# Substitutions in a minibinder against an N-acetyltransferase domain-containing protein

The target is an N-acetyltransferase domain-containing protein.

Target sequence: MLLEKPTPILLESRAVVLETDRLVLRQPTLADVKAIAHVVGDKRVAVNLRRVPHPYSLDDAISFVNTVAGTVDTVFLVERERTAIGLVGVSWEDENAPELGYCFGVDHWGKGFATEAARAVIDYAFEEFAIDELLAGARVLNPASRHVLEKCGFQWTGVELHRFLALGSSTPVDRFKLERAVWSSIKNWHNSTRR

Starting binder sequence: FREFLIALRPASAGAVRNLTEEDKEAIRQINRELRAVLERFGMTYRELLRYPPPREAVRPLRRLERRLERILRAAARR

Computed backbone of the complex, before any changes:
Amino acid sequence: MLLEKPTPILLESRAVVLETDRLVLRQPTLADVKAIAHVVGDKRVAVNLRRVPHPYSLDDAISFVNTVAGTVDTVFLVERERTAIGLVGVSWEDENAPELGYCFGVDHWGKGFATEAARAVIDYAFEEFAIDELLAGARVLNPASRHVLEKCGFQWTGVELHRFLALGSSTPVDRFKLERAVWSSIKNWHNSTRR
Amino acid sequence: FREFLIALRPASAGAVRNLTEEDKEAIRQINRELRAVLERFGMTYRELLRYPPPREAVRPLRRLERRLERILRAAARR
Repeated sequence: MLLEKPTPILLESRAVVLETDRLVLRQPTLADVKAIAHVVGDKRVAVNLRRVPHPYSLDDAISFVNTVAGTVDTVFLVERERTAIGLVGVSWEDENAPELGYCFGVDHWGKGFATEAARAVIDYAFEEFAIDELLAGARVLNPASRHVLEKCGFQWTGVELHRFLALGSSTPVDRFKLERAVWSSIKNWHNSTRR
Repeated sequence: FREFLIALRPASAGAVRNLTEEDKEAIRQINRELRAVLERFGMTYRELLRYPPPREAVRPLRRLERRLERILRAAARR
């Protein structure tokens, strides 16, 4: 009998650490809840995240960490020089393809960190998961997030209305998809140019 | 078919032990075929989690379910 909540398999996914040129991506723990609340608690961050309330409490961060631990969602805390600067991960959102999401503290915007972290997680997901595609979205009013997705090879698929907790209303969201075949082509081209 | 979908998610998310690369490709194929079945019969993944499918969708969905079960049983024996 399969249960909706924890399966024996979830324990394996929590041991993963990813490293990039500047970043370490690791699993968030309860020791990180203050840092998480600092990152997502800024209204400029919160308004671009569908499921993040504002104000964002320490209890919201505790609930987030516990929820991630109890699901197959794969979420990384992003560290630069041992400082937590953001979150990046994939979640299943009641779909049969996972969705990429990320957010970074406002002091860390404009430095290429989101693209760098997203690429690492995209590679990990396609290498380790049995998936053909990743989904993503960015508020129409958040062109910086759209630019990150486009740099990672995501292709626009349309616009939907989604409710955002911090706004208390629905807002247009650009929808994106990255197919495995496209991801493979980007990776093969990159490998070719490095020679 | 709720139990099928519940089992498919951890298999797709790399959370099932002892899946081979062949098993992962087979799971990707199951997901592609599931998407095609949902589109063909005008259903969403969320609807299938909550409600029984139209009668015409039962046989295709049961075939996918049996394929996943074989993969998971084989992985559990390893």

All structures here are computed, and every effect on binding is a prediction rather than a measurement.

## Round 1: R9Y and L49E

The starting design is our first reference. Binder R9, in helix 1, lies against target V72 and W92, forms a salt bridge with D94 and hydrogen-bonds to the E95 backbone. Binder L49, in helix 3, only grazes target D94.

Put simply, R9Y with L49E is predicted to make this binder stick far less tightly. The variant has no reliable placement, so its contacts are unknown. Removing a positive charge and adding a negative one near acidic target D94 could both hurt. The reference stays.

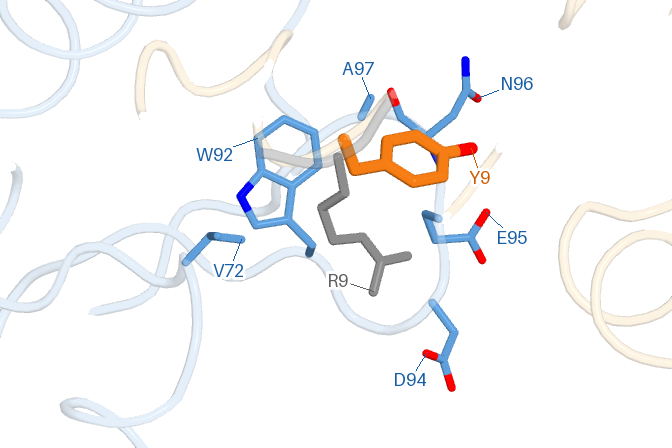
R9Y overlaid on the reference pose near target V72, W92 and D94, with the old side chain gray, the new one orange and target residues blue. Here and below, any dashes link polar atoms that lie close in one sampled model; only those that persist from model to model count as bonds in the text.

## Round 2: A15K and R46N

Binder loop residue A15 lightly brushes target I9, L10 and V72. Binder R46, in helix 3, hydrogen-bonds to the target E93 backbone, rests on D94 and pairs with the charge of E95.

When you put A15K and R46N into the binder, predicted affinity rises. The pose shifts: K15 makes a backbone-to-backbone hydrogen bond with target E12, contacts V72 and hydrogen-bonds to T74, while N46 hydrogen-bonds to target D94. Binder P10 gains target V72, and binder Y45 leaves target D94 through N96. A better-anchored loop may explain the gain, though neither substitution is isolated. Both enter the reference.

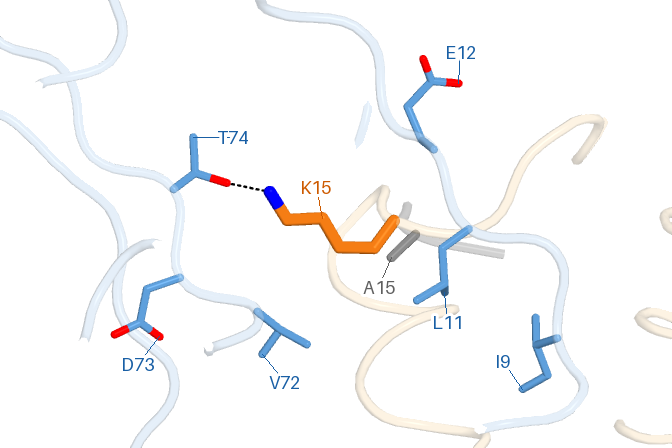
A15K beside target E12, V72 and T74.

## Round 3: A11V and A13W

In binder helix 1, A11 just reaches target A130, and A13 sits against target V72 and W92.

The predicted effect on affinity is strongly detrimental. No dependable bound arrangement emerges. A rigid, bulky tryptophan may not fit where alanine sat, and valine is less comfortable in a helix. Neither is kept.

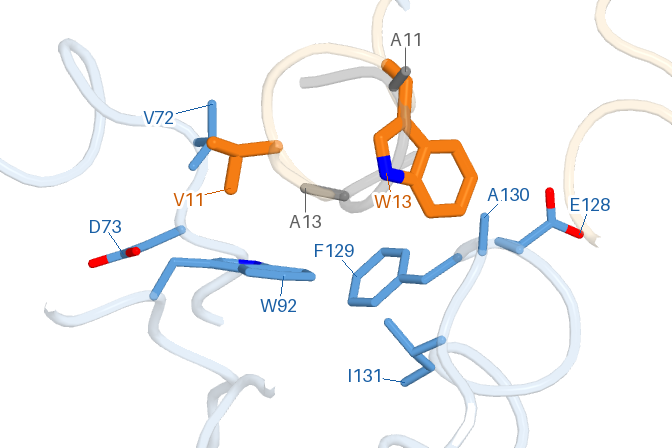
A13W and A11V overlaid on the reference pose near target V72, W92 and A130.

## Round 4: A13S and V16P

Binder A13 contacts target V72 and W92, while V16, in the following loop, rests on target I9.

With A13S and V16P, binding drops sharply, per the model, and the pose is unresolved. Serine brings a hydroxyl to a nonpolar patch, and proline restricts the loop's backbone, so either could be responsible. The reference stands.

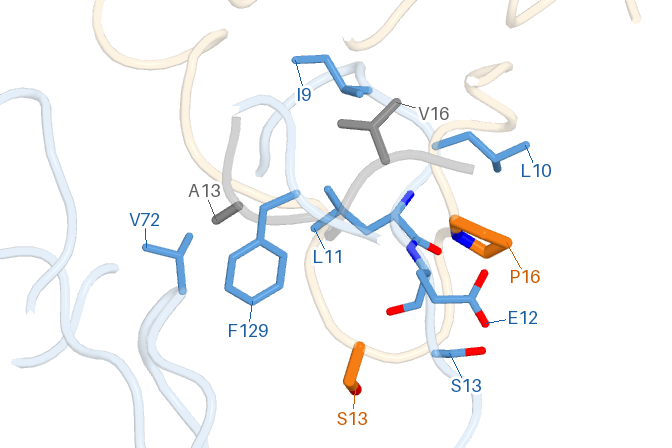
A13S and V16P overlaid on the reference pose near target I9 and V72.

## Round 5: K24A and I27T

In binder helix 2, K24 hydrogen-bonds to the target E127 backbone and forms a salt bridge with E128. Binder I27 leans on target A130.

The K24A/I27T variant is predicted to bind about as strongly. In a shifted pose, A24 meets target R14, T27 has no lasting contact, and the binder loop loses backbone hydrogen bonds to target L10 and E12. The contacts do not explain why these losses cost so little. The reference is unchanged.

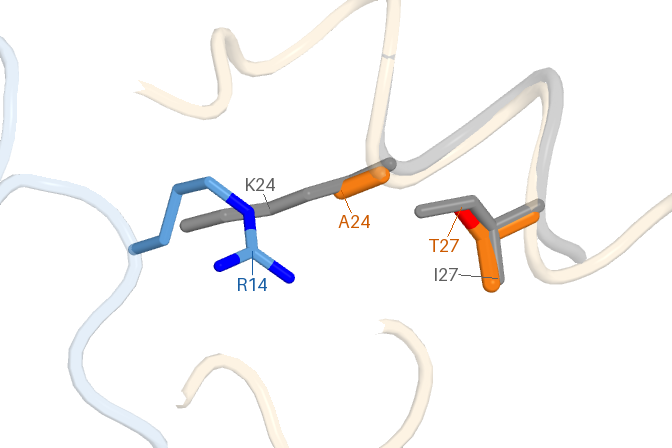
K24A and I27T near target R14, with the old binder overlaid on the new pose.

## Round 6: A7S

Binder A7, in helix 1, makes only glancing contact with target I9.

Put simply, A7S is expected to make this binder stick less tightly. S7 finds no stable partner, the pose moves, and binder K15 loses its backbone hydrogen bond with target E12. Serine may weaken the helix while being too short to gain a compensating contact. It is dropped.

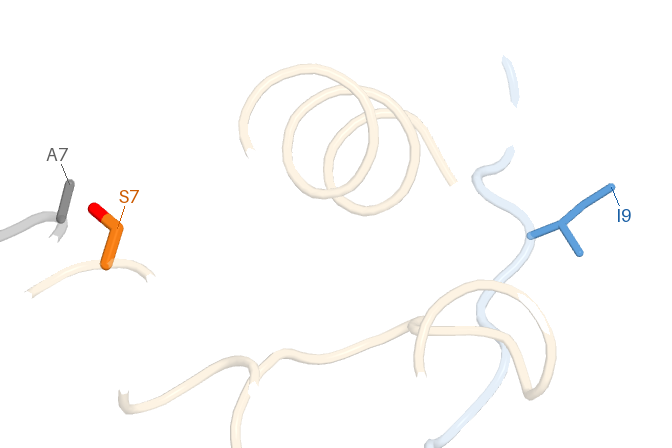
A7S beside target I9.

## Round 7: P10A

Binder P10 lies within helix 1, against target V72.

When you put P10A into the binder, computed affinity rises. A10 only skims target V72, so added contact cannot explain this. Proline lacks the amide hydrogen used in helical hydrogen bonds, and alanine plausibly steadies the helix. P10A joins the reference.

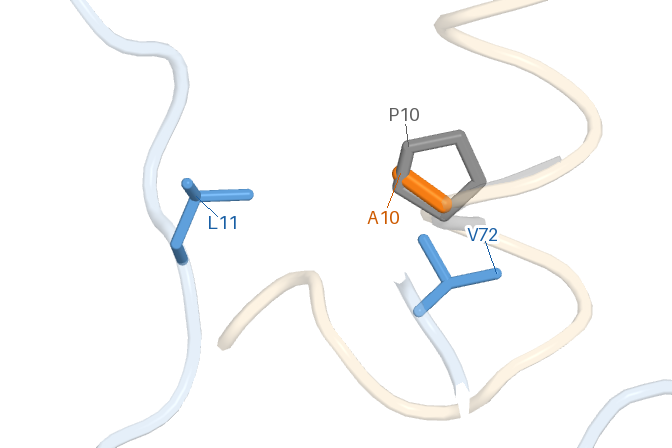
P10A near target L11 and V72.

## Round 8: E3V, R17I and R28Y

Binder E3, in helix 1, grazes target L3. Binder loop residue R17 lies against target L10, their backbones hydrogen-bonded. Binder R28, in helix 2, contacts target A130, I131, D132 and the like-charged R180, forming a salt bridge with D132.

The expected effect on affinity is severely detrimental, and the model cannot place the variant with confidence. Losing the R28 salt bridge is a reasonable suspect, but the other substitutions may contribute. None is retained.

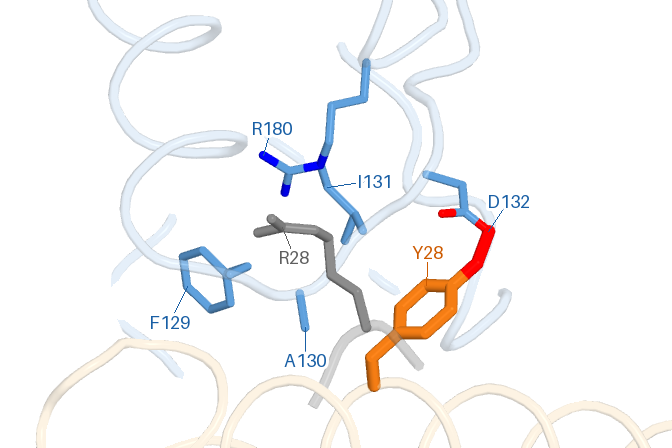
R28Y among target A130, I131, D132 and R180.

## Round 9: A7Q, V16A and R35Y

Binder A7 brushes target I9, which binder V16 contacts more fully. Binder R35, in helix 2, scarcely reaches target N96.

With A7Q, V16A and R35Y, binding rises, per the model. Q7 hydrogen-bonds to the target T7 backbone and covers I9, while A16 merely grazes target L10. Y35 lies along target D94, E95 and N96, hydrogen-bonding to the D94 and E95 backbones. Binder T44 and Y45 gain hydrogen bonds to target D94, and binder R17 gains a salt bridge with target E12, although binder R9 loses its bond to target E95.

Tyrosine seems suited to this target loop, offering both a flat surface and a hydroxyl, but this round cannot apportion credit. All three substitutions enter the reference.

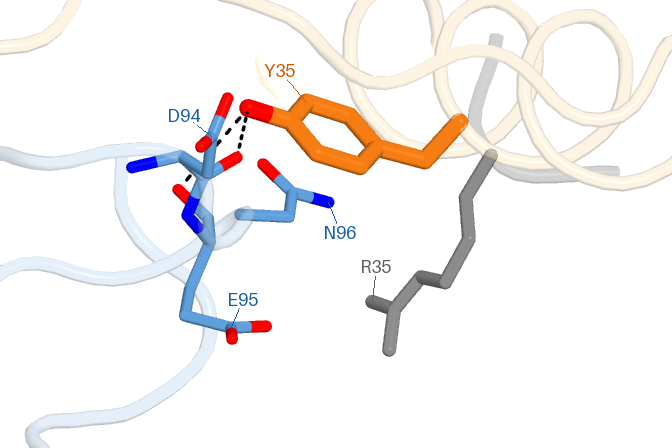
R35Y beside target D94, E95 and N96.

## Round 10: A13M and R17D

Binder A13 faces target V72 and W92, and binder R17 now forms its salt bridge with target E12.

The A13M/R17D variant probably binds about as strongly, according to the model. M13 additionally reaches target V90, P98 and F129. D17 switches to contact with target L11 and a salt bridge with R14. Meanwhile binder R9 trades contact with target V72 for a hydrogen bond to the W92 backbone, and binder Y35 loses target D94. Flexible methionine appears to fit, with gains and losses perhaps cancelling. The reference stays.

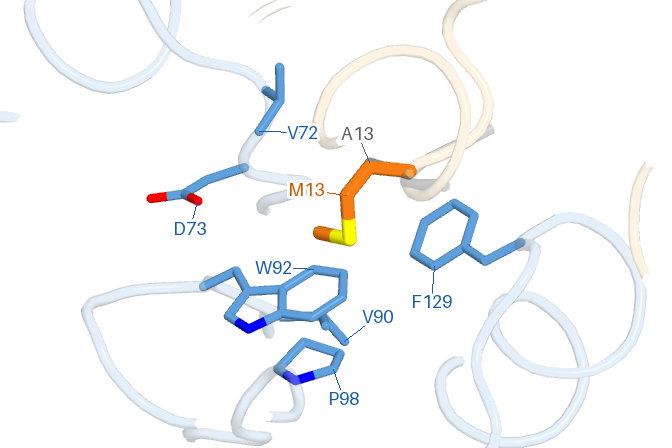
A13M among target V72, V90, W92, P98 and F129.

## Round 11: G14Y and Y45F

Binder loop residue G14 lightly touches target E128 and F129. Binder Y45, in helix 3, rests on target D94 and hydrogen-bonds to it through its own backbone.

Put simply, G14Y with Y45F is predicted to make this binder stick much less tightly. Y14 adds no firm contact. F45 keeps the backbone bond but loses the packing, and binder Y35 also lets go of target D94. The loop may need glycine's backbone freedom, or the Y45 hydroxyl may help organize its surroundings. Both substitutions are discarded.

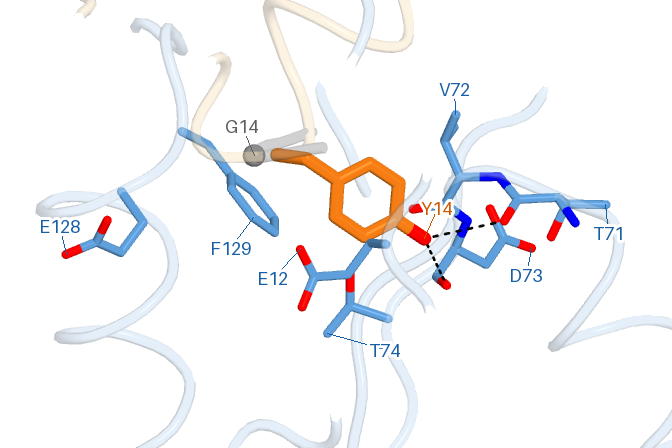
G14Y near target E128 and F129.

## Round 12: A16I and N46Y

Binder A16 grazes target L10. Binder N46 sits against target D94, hydrogen-bonding through both backbone and side chain.

When you put A16I and N46Y into the binder, predicted affinity roughly holds. I16 reaches target I9, and Y46 keeps the backbone bond to target D94 while its side chain bonds to E93. Binder R17 loses its salt bridge with target E12. This looks like an even trade, and the reference is unchanged.

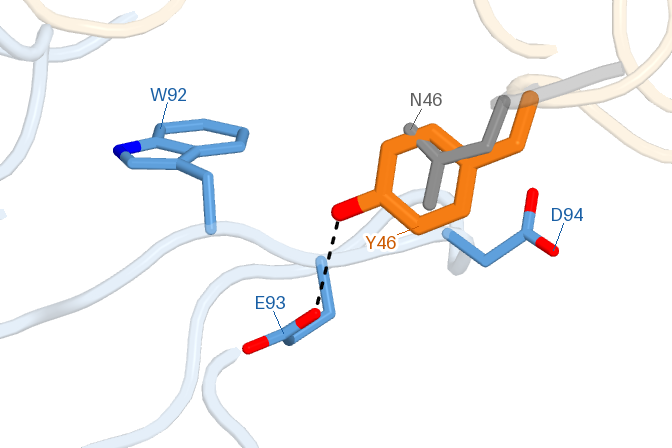
N46Y beside target W92, E93 and D94.

## Round 13: R32D

Binder R32, in helix 2, forms a salt bridge with target D132.

The modelled effect of R32D on affinity is strongly detrimental. D32 places a negative charge beside target D132, and binder T44 loses its hydrogen bond to target D94. Because this substitution comes alone, the lesson is clearer: turning attraction into repulsion most likely drives the loss. The reference keeps R32.

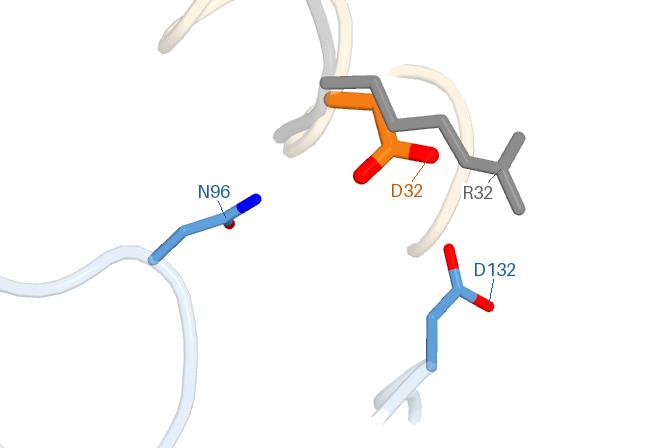
R32D near target N96 and D132.

## Round 14: Y35N

Binder Y35 covers target D94 through N96 and hydrogen-bonds to that loop's backbone.

With Y35N, binding drops, per the model. N35 holds no persistent contact, and binder T44 and Y45 lose target D94. New contacts, including those from binder N31 and Y45 to target N96, do not compensate. Asparagine can hydrogen-bond, but apparently lacks the reach and surface of tyrosine. Y35 stays, now with evidence of its own contribution.

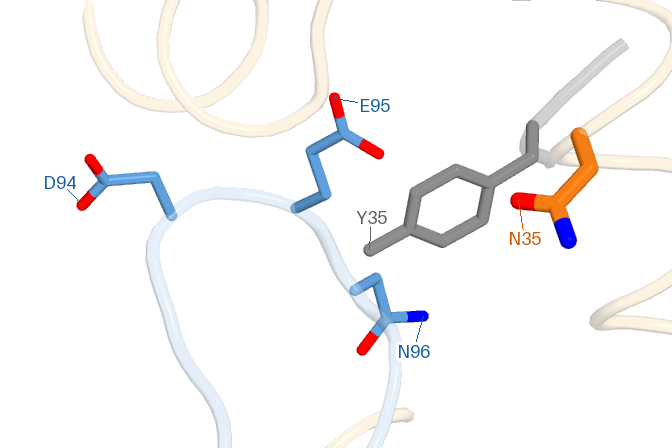
Y35N beside target D94, E95 and N96.

## Round 15: A11G, R17E and Y35R

Binder A11 skims target A130, binder R17 pairs with target E12, and binder Y35 lies along target D94 through N96.

The A11G/R17E/Y35R variant is predicted to bind less strongly. G11 still skims target A130, E17 moves to target L10 without the salt bridge, and R35 hardly reaches target E133. Binder T44 and Y45 again lose target D94, although binder R9 regains its bond to target E95. The resemblance to round 14 points toward the loss of tyrosine, but the charge reversal and a helix-loosening glycine may also matter. The reference stands.

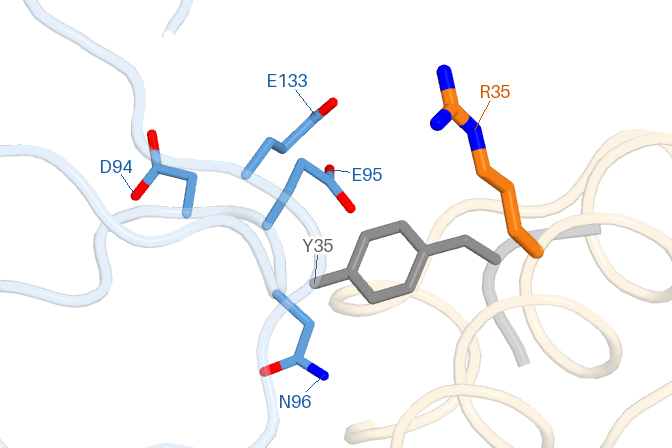
Y35R near target D94, E95, N96 and E133.

## Round 16: K15E, A16I and R28L

Binder K15 shares a backbone hydrogen bond with target E12 and contacts V72. Binder A16 brushes target L10, and binder R28 lies across target A130 through D132 and R180, pairing with the charge of D132.

Put simply, these substitutions are expected to make this binder stick far less tightly. There is no trustworthy pose to inspect. A16I is tolerated alongside N46Y in round 12, so suspicion falls on K15E and R28L, which both remove positive charge near acidic target residues. None is carried forward.

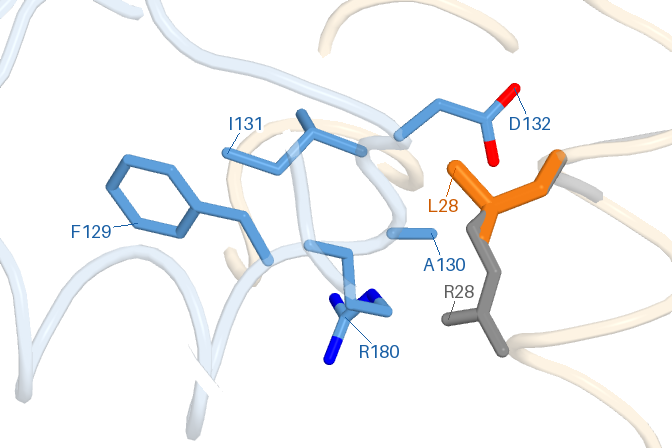
R28L overlaid on the reference pose near target A130, D132 and R180.

## Round 17: A13S, Y35R and N46R

Binder A13 rests on target V72 and W92, while binder Y35 and N46 both grip the target loop around D94.

When you put A13S, Y35R and N46R into the binder, predicted affinity falls steeply. S13 keeps alanine's neighbors, R35 forms a salt bridge with target E133, and R46 forms one with target E95. However, the hydrogen bonds to target D94 from binder positions 35, 44, 45 and 46 disappear. New salt bridges seem a poor replacement for that network, and serine's polarity may add to the cost. The reference stays.

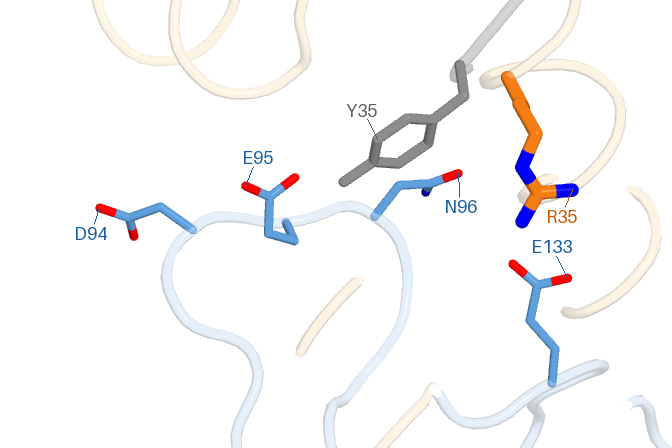
Y35R with target D94, E95, N96 and E133.

## The final design and what this target wants

The best design is the reference from round 9, carrying A7Q, P10A, A15K, V16A, R35Y and R46N. It is predicted to bind far better than the start, with a confidently modelled interface.

Final binder sequence: FREFLIQLRAASAGKARNLTEEDKEAIRQINRELYAVLERFGMTYNELLRYPPPREAVRPLRRLERRLERILRAAARR

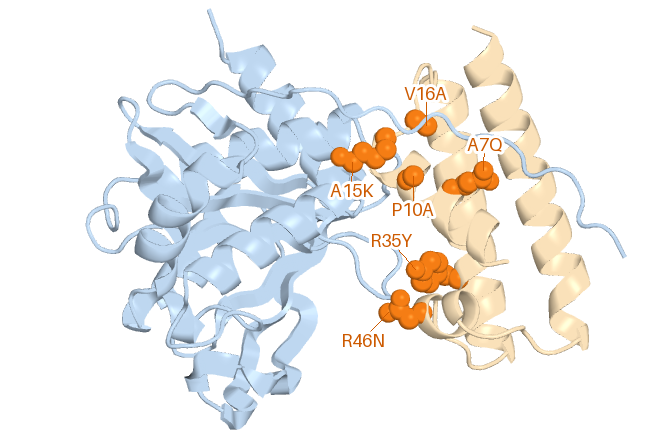
The final complex, with the target pale blue, the binder pale orange and side chains that differ from the start as orange spheres.

At the target's D94 to N96 loop, the predictions favor close packing and hydrogen bonds. Binder Y35 appears central, supported by T44, Y45 and N46. Every variant that replaces Y35 has weaker predicted binding, whereas position 46 accepts tyrosine in the combination tried.

Near target D132, they favor positive charge at binder position 32 and probably at 28, although R28 is never changed alone. Binder K24 and I27 appear less demanding.

Around target V72 and W92, they favor a helix carrying R9, S12, alanine rather than proline at 10, and a small or flexible nonpolar residue at 13. Binder Q7, K15 and R17 hold the target stretch from T7 to E12, where long polar side chains and backbone pairing seem useful, though their separate contributions remain uncertain.

The clearest things to avoid, by these predictions, are aspartate at binder position 32, a short side chain such as asparagine at 35, and serine at 7. Combined substitutions also caution against tryptophan or serine at 13, bulk at 14, proline at 16, and removing R9 or R28.